A nanobody against ubiquitin-related modifier 1 homolog

We start with a nanobody modelled against the strands and neighboring loops of ubiquitin-related modifier 1 homolog, from flowering plants (Mesangiospermae).

Target sequence: MQLTLEFGGGLELLCDSVKSHNINVDPQDGEEQLTMKNLLSWVRTNVIKERPEMFMKGDSVRPGVLVLVNDTDWELSGQLETVLEEKDNVVFISTLHGG

Starting nanobody: EVQLVESGGGVVQPGGSLRLSCAASGFFSDKSLVYWYRQAAGIERELIARIEAGDITNYVDSVKGRFTISRDNSENTMYLQMNSLRAEDTGLYYCAAYKRSSYRGDVGFYWGQGTLVTVSS

In silico complex, binder last:
Amino acid sequence: MQLTLEFGGGLELLCDSVKSHNINVDPQDGEEQLTMKNLLSWVRTNVIKERPEMFMKGDSVRPGVLVLVNDTDWELSGQLETVLEEKDNVVFISTLHGG
Amino acid sequence: EVQLVESGGGVVQPGGSLRLSCAASGFFSDKSLVYWYRQAAGIERELIARIEAGDITNYVDSVKGRFTISRDNSENTMYLQMNSLRAEDTGLYYCAAYKRSSYRGDVGFYWGQGTLVTVSS
């Protein structure tokens, strides 16, 4: 499954200042769907190069990180249980630094 | 660079109404996502209302039925109509906007400076 990841609000510094990433992530064996929880685990392992605690806390994003799927806040699609589809755009933006 | 300027804050009695405005400069509004946050003394800034893609509106439970978020794309202005105000609505109100730059592909989240709302008898 092809996805685009975008980082903002300083989170791009955790991945060599690369703001936009074209990635290929597949559902787990026997699964037909990729969820945001699965994607976050993959991103922590494969994209975040340093200080992962500035991006994630537990299985979810750190408080104050906005998560948008196709420019829509993930709270409208189920947060960690949000189902991702081919060519989805996923944005992570930190809002806690200074404001 | 996007700049957001809030206005319309003030002192109002419980049960009263205020309309906040947020003027955006250098901002293309037809695909922008818009948000209102508030911050009471001693707590973190919290999202209270938003307009998403497709003009879908969403509110936190504490303001549902009392507050209405809207925007006028022709004037690059966003609004928050606040009715039936309560003492707990006192705080700094910030508008915010998400913008995707079509030229560079960058994303940005921009904040206003805040406008104070005080609800007291």

All structures here are predicted, and every change in binding is computed from them rather than measured. Residues are numbered sequentially along each chain, not by an antibody scheme.

From CDR3, the binder lays Y98, V107 and F109 across a hydrophobic patch formed by target L66, L68, V91 and I93. Binder R100 and D106 add salt bridges. CDR2 meets target D73, E75 and L76, while L33 of CDR1 rests on target D71 and framework W111 on target T95. Each trial modifies the best design so far, which we call the template, and is compared with it.

Trial 1. V107P and F109Y go into CDR3 together, and the variant is predicted to bind worse. In the template, V107 lies on target V91 and I93, and F109 on target L66, I93 and T95. The variant cannot be placed reliably. Proline may distort the loop, or the new hydroxyl may suit the patch poorly, but we cannot separate the two.

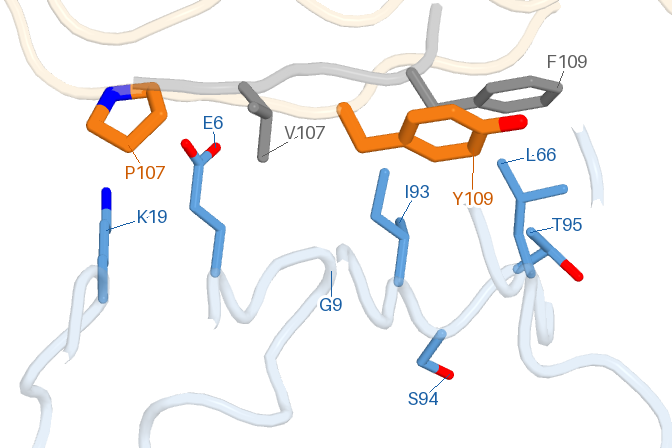
V107P and F109Y near target L66, I93 and T95, with old side chains in gray, new ones in orange and target residues in blue. The close-ups each come from a single predicted structure, whose polar contacts are dashed; the text counts only contacts that most of the models share.

Trial 2. Y98W, also in CDR3, is predicted to destabilize the complex. The tyrosine sits against target L68, D71 and I93 and hydrogen-bonds to D71. Tryptophan yields no dependable model, so we can only infer that its larger ring, lacking the hydroxyl, fits this spot less well.

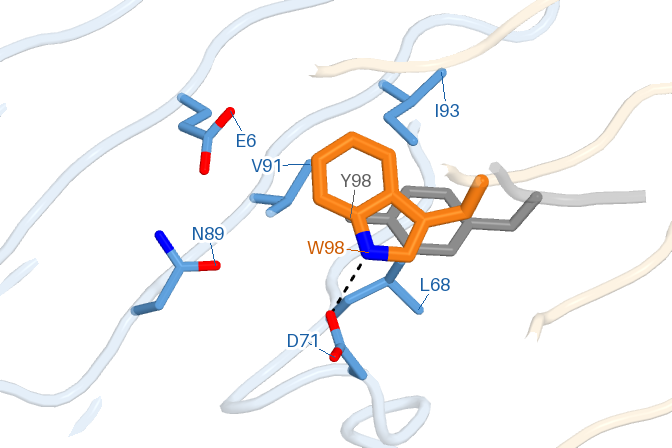
Y98W beside target L68, D71 and I93.

Trial 3. With R100N and D106N in CDR3, the nanobody is predicted to bind worse. R100 forms salt bridges with target E6 and D71 and a hydrogen bond with N89, while D106 pairs with target K19. The new contacts are uncertain, but neutral asparagines cannot form salt bridges, and either loss could be responsible.

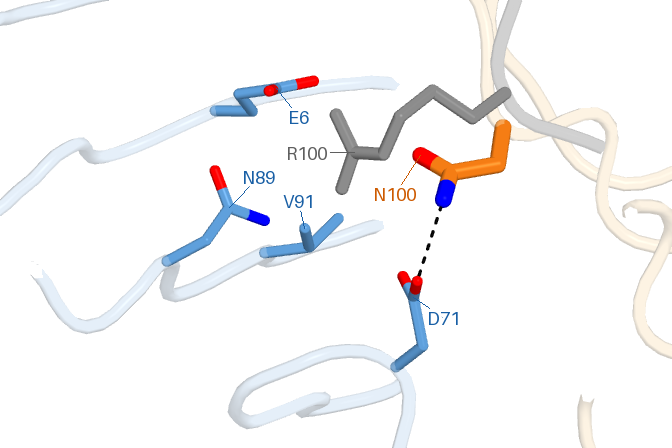
R100N with target E6, D71 and N89.

Trial 4. The single substitution V107T is predicted to destabilize the complex. Threonine has nearly the shape of valine, but puts a hydroxyl in place of a methyl group where the binder meets target V91 and I93. No clear binding arrangement emerges. A plausible cost is burying a polar group against side chains that offer it no hydrogen bond.

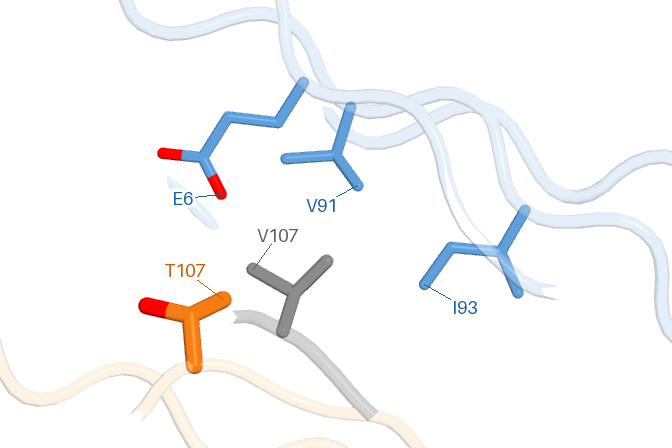
V107T near target E6, V91 and I93.

Trial 5. We move to CDR2 with R50Y, and this variant is predicted to bind worse. The arginine leans on target D73 and forms a salt bridge with E75. Where tyrosine would settle is unclear, but this acidic corner probably prefers a positive charge.

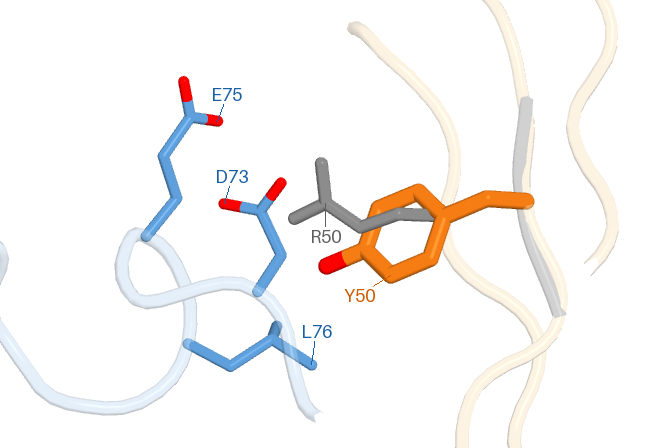
R50Y laid onto the template's pose, with target D73, E75 and L76.

Trial 6. Combining N58M in CDR2 with R100F in CDR3 is predicted to destabilize the complex. In the template, N58 touches target L76, and R100 engages target E6, D71 and N89. The variant has no trustworthy placement. Phenylalanine cannot reproduce the arginine's polar bonds, although methionine may contribute to the loss too.

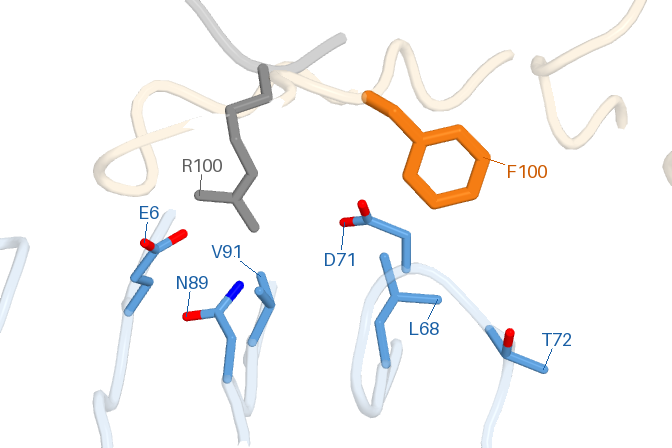
R100F among target E6, D71, N89 and V91.

Trial 7. A53V in CDR2 leaves predicted binding about the same. Alanine has no consistent contact with the target, and valine only grazes target D71 and T72, while binder R50 loses its packing against target D73. The extra bulk seems to buy little, and the starting design remains the template.

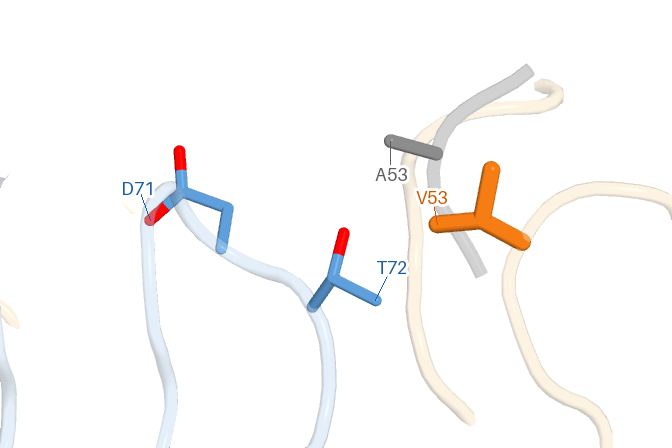
A53V next to target D71 and T72.

Trial 8. With V107I in CDR3, the nanobody is predicted to bind far better. Valine contacts target V91 and I93, whereas isoleucine contacts V91 and E6. Packing also appears elsewhere: binder L33 on target L68, binder Y35 on target L66, and binder R100 on target D71. One extra carbon, with no added polarity, seems to let the whole interface settle more snugly. This becomes the template.

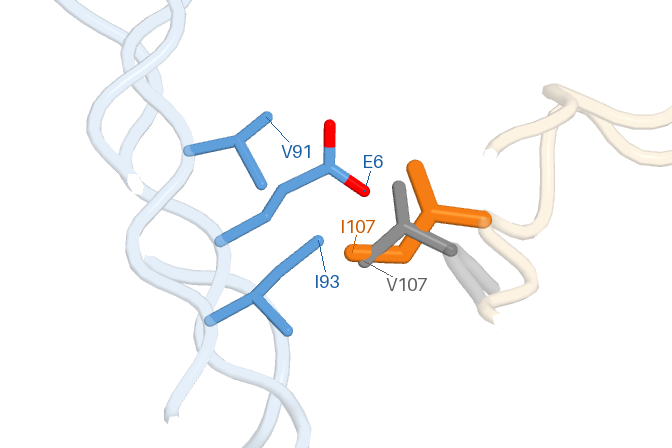
V107I with target E6, V91 and I93.

Trial 9. R50N in CDR2 is predicted to destabilize the complex severely. In the current template, the arginine forms salt bridges with both target D73 and E75. With asparagine, the binder finds no convincing position. Both a large and a small neutral replacement have now fared worse, which suggests that the charge matters.

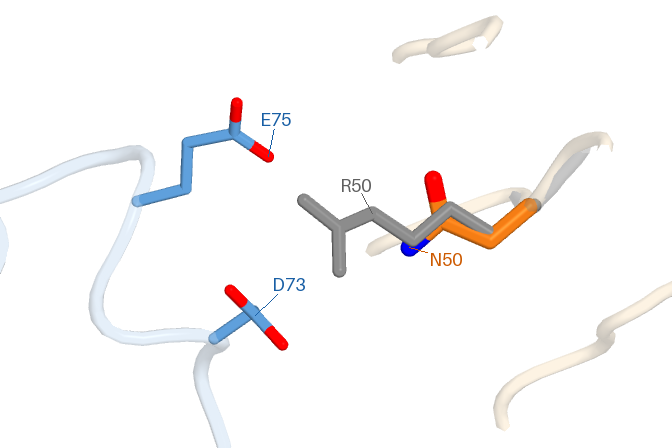
R50N superimposed on the template's pose, beside target D73 and E75.

Trial 10. The CDR1 variant L33I is predicted to bind better. Leucine rests against target L68, while isoleucine only brushes L68 and D71, so the contacts do not explain the gain. Branching nearer the backbone might steady the local structure. We carry I33 forward alongside I107.

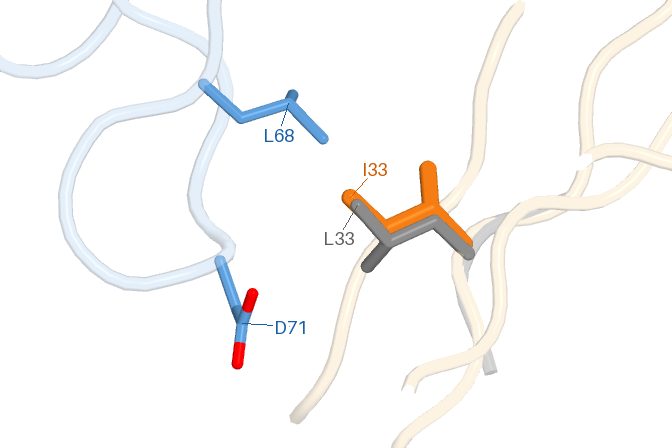
L33I near target L68 and D71.

Trial 11. I56T in CDR2 is predicted to destabilize the complex. Isoleucine lies against L76 in a helix of the target, and the smaller, more polar threonine hardly reaches it. Binder I107 picks up a contact with target I93, but that apparently does not repay the lost hydrophobic packing.

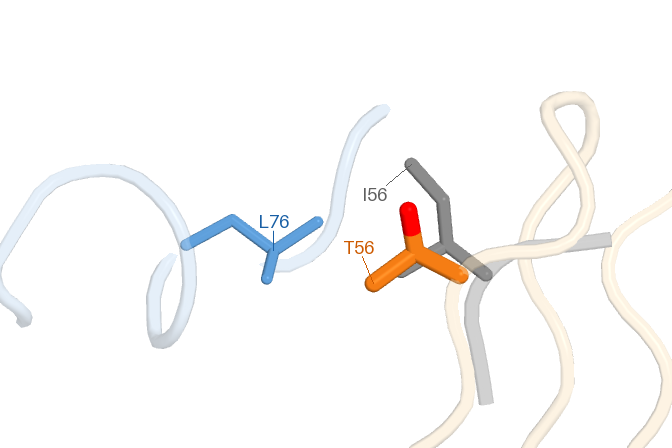
I56T beside target L76.

Trial 12. With F28L in CDR1 and N58Y in CDR2, the design is predicted to bind better. Neither residue at position 28 makes lasting contact with the target. At 58, asparagine just skims target E75, whereas tyrosine packs against it. That ring offers a visible explanation, but F28L could act indirectly, and neither is tested alone. Both join the template.

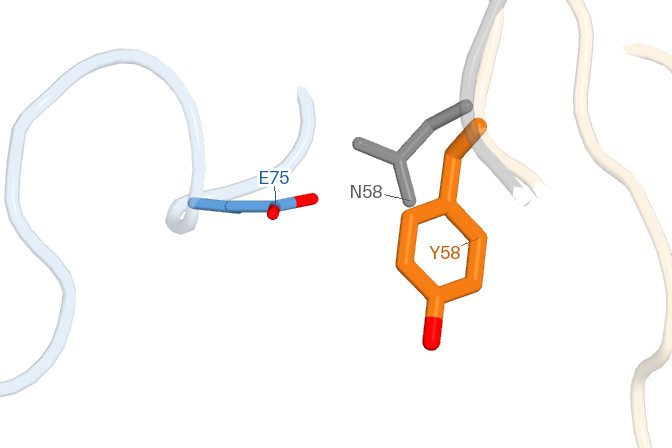
N58Y with target E75.

Trial 13. Back in CDR1, I33P is predicted to destabilize the complex greatly. In this template I33 does pack against target L68, while proline makes only glancing contact with L68 and D71. Binder E52 also loses its packing on target D73 and its hydrogen bond to that residue's backbone. Proline's constrained ring may therefore disturb neighboring CDR2 as well.

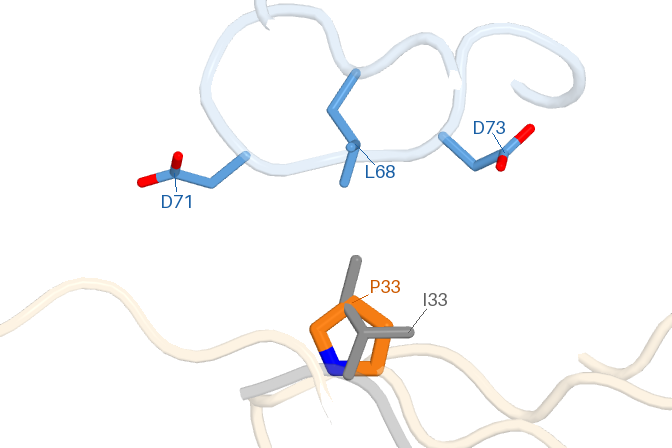
I33P near target L68, D71 and D73.

Trial 14. D30S, also in CDR1, makes essentially no difference to predicted binding. Neither aspartate nor serine holds a contact with the target, which is probably why removing the charge matters so little. The template keeps D30.

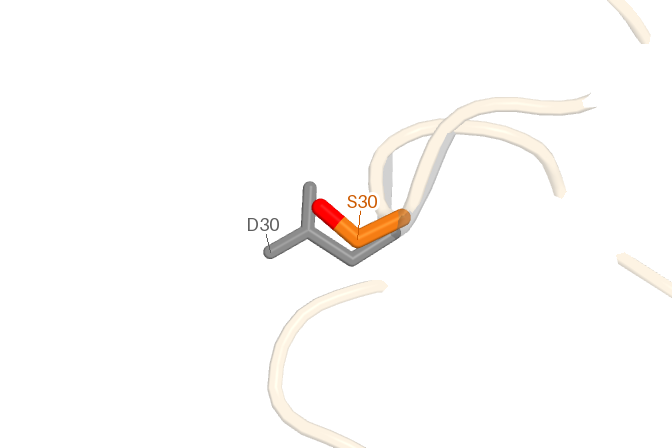
D30S, with no target residue close enough to draw.

Trial 15. With Y35V in CDR1, the nanobody is predicted to bind far worse. The tyrosine reaches target L66 in the hydrophobic patch, and the valine variant cannot be positioned with confidence. Valine is hydrophobic, but probably too short to cover the same distance.

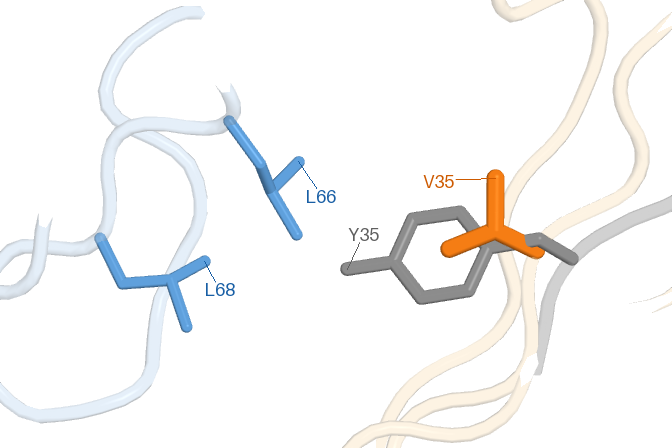
Y35V with target L66 and L68.

Trial 16. I33N is predicted to destabilize the complex sharply. The binder trades packing on target L68 for a hydrogen bond to the backbone of target D71, and its I107 gains contacts with target F7 and I93. Why might that be a poor trade? Asparagine must give up bonds to water to make this one, so it may gain little while the nonpolar contact is lost.

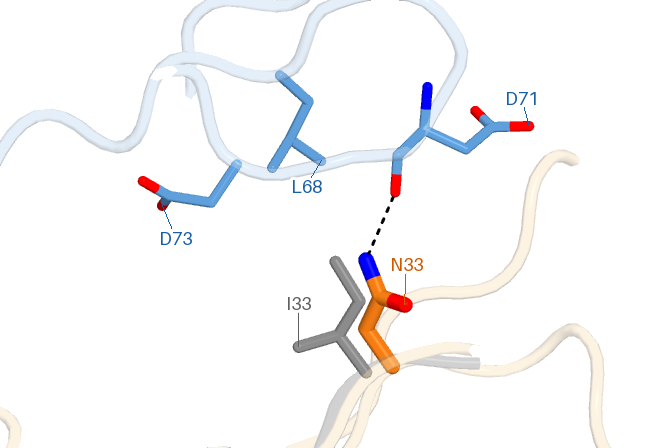
I33N beside target L68, D71 and D73.

Trial 17. Pairing I33N with S102P in CDR3 gives a variant that is predicted to bind far worse. N33 again bonds to the backbone of target D71 instead of packing on L68, and position 102 has no regular target contact before or after. Binder R104 gains a hydrogen bond to target N22, and binder R100 and I107 gain packing on target N89 and I93, respectively. None of this appears to offset the asparagine, which is costly on its own.

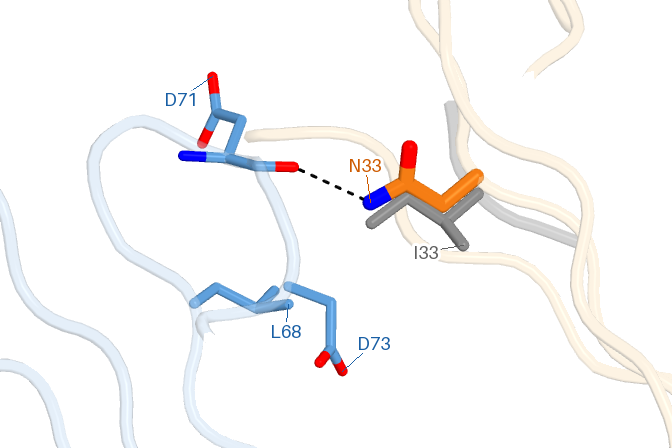
I33N in the double variant, with target L68, D71 and D73.

Trial 18. Together, E52Y in CDR2 and Y98F in CDR3 are predicted to destabilize the complex severely. E52 packs against target D73 and bonds to its backbone; Y52 also packs and hydrogen-bonds with D73, and reaches target L76. F98 keeps the tyrosine's packing on target L68, D71 and I93 but loses the hydrogen bond to D71. Elsewhere, binder I33, R50 and I56 lose packing, while binder Y37 and I107 gain contacts with target T95 and I93, respectively. The interface seems to shift, and we cannot assign that to either substitution alone.

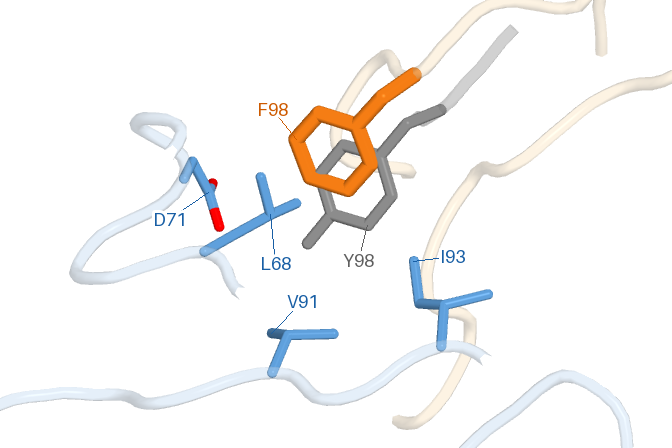
Y98F among target L68, D71, V91 and I93.

The best design is therefore the template from trial 12, carrying F28L, L33I, N58Y and V107I. It is predicted to bind far better than the start, and its interface is modelled with confidence.

Final nanobody: EVQLVESGGGVVQPGGSLRLSCAASGFLSDKSIVYWYRQAAGIERELIARIEAGDITYYVDSVKGRFTISRDNSENTMYLQMNSLRAEDTGLYYCAAYKRSSYRGDIGFYWGQGTLVTVSS

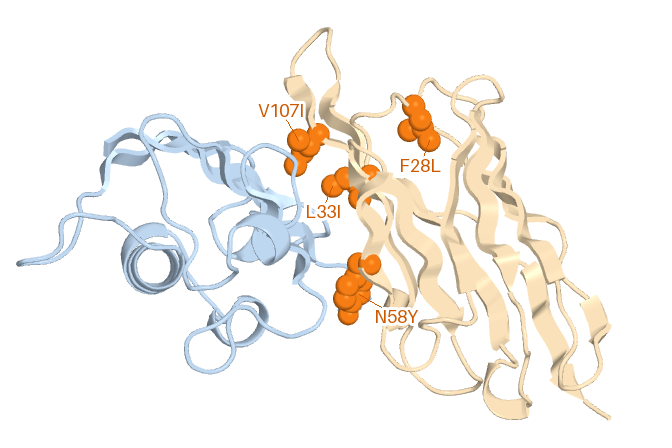
The final complex, with the target in pale blue, the binder in pale orange and the side chains that differ from the start as orange spheres.

So what does this target want from a binder? On its strands, the predictions favor closely fitted nonpolar and aromatic side chains: isoleucine at 107 against target V91 and E6, isoleucine at 33 against L68, and tyrosine at 35 reaching L66. Binder Y98 combines packing with a hydrogen bond to target D71, while binder F109, Y37 and W111 cover the area around target T95.

Along the acidic edge, the predictions favor R50 facing target D73 and E75, with hydrophobic I56 nearby on target L76. The best design also has E52 bonding to the backbone of target D73, Y58 against target E75, and R100 bridging target E6 and D71, though these positions are tested only in paired substitutions.

The predictions argue against polar side chains at binder positions 33, 56 and 107, proline at 33, a short side chain at 35, tryptophan at 98, and loss of the charge at 50. They favor small adjustments of hydrophobic shape that leave the existing salt bridges and hydrogen bonds around target D71 and D73 in place.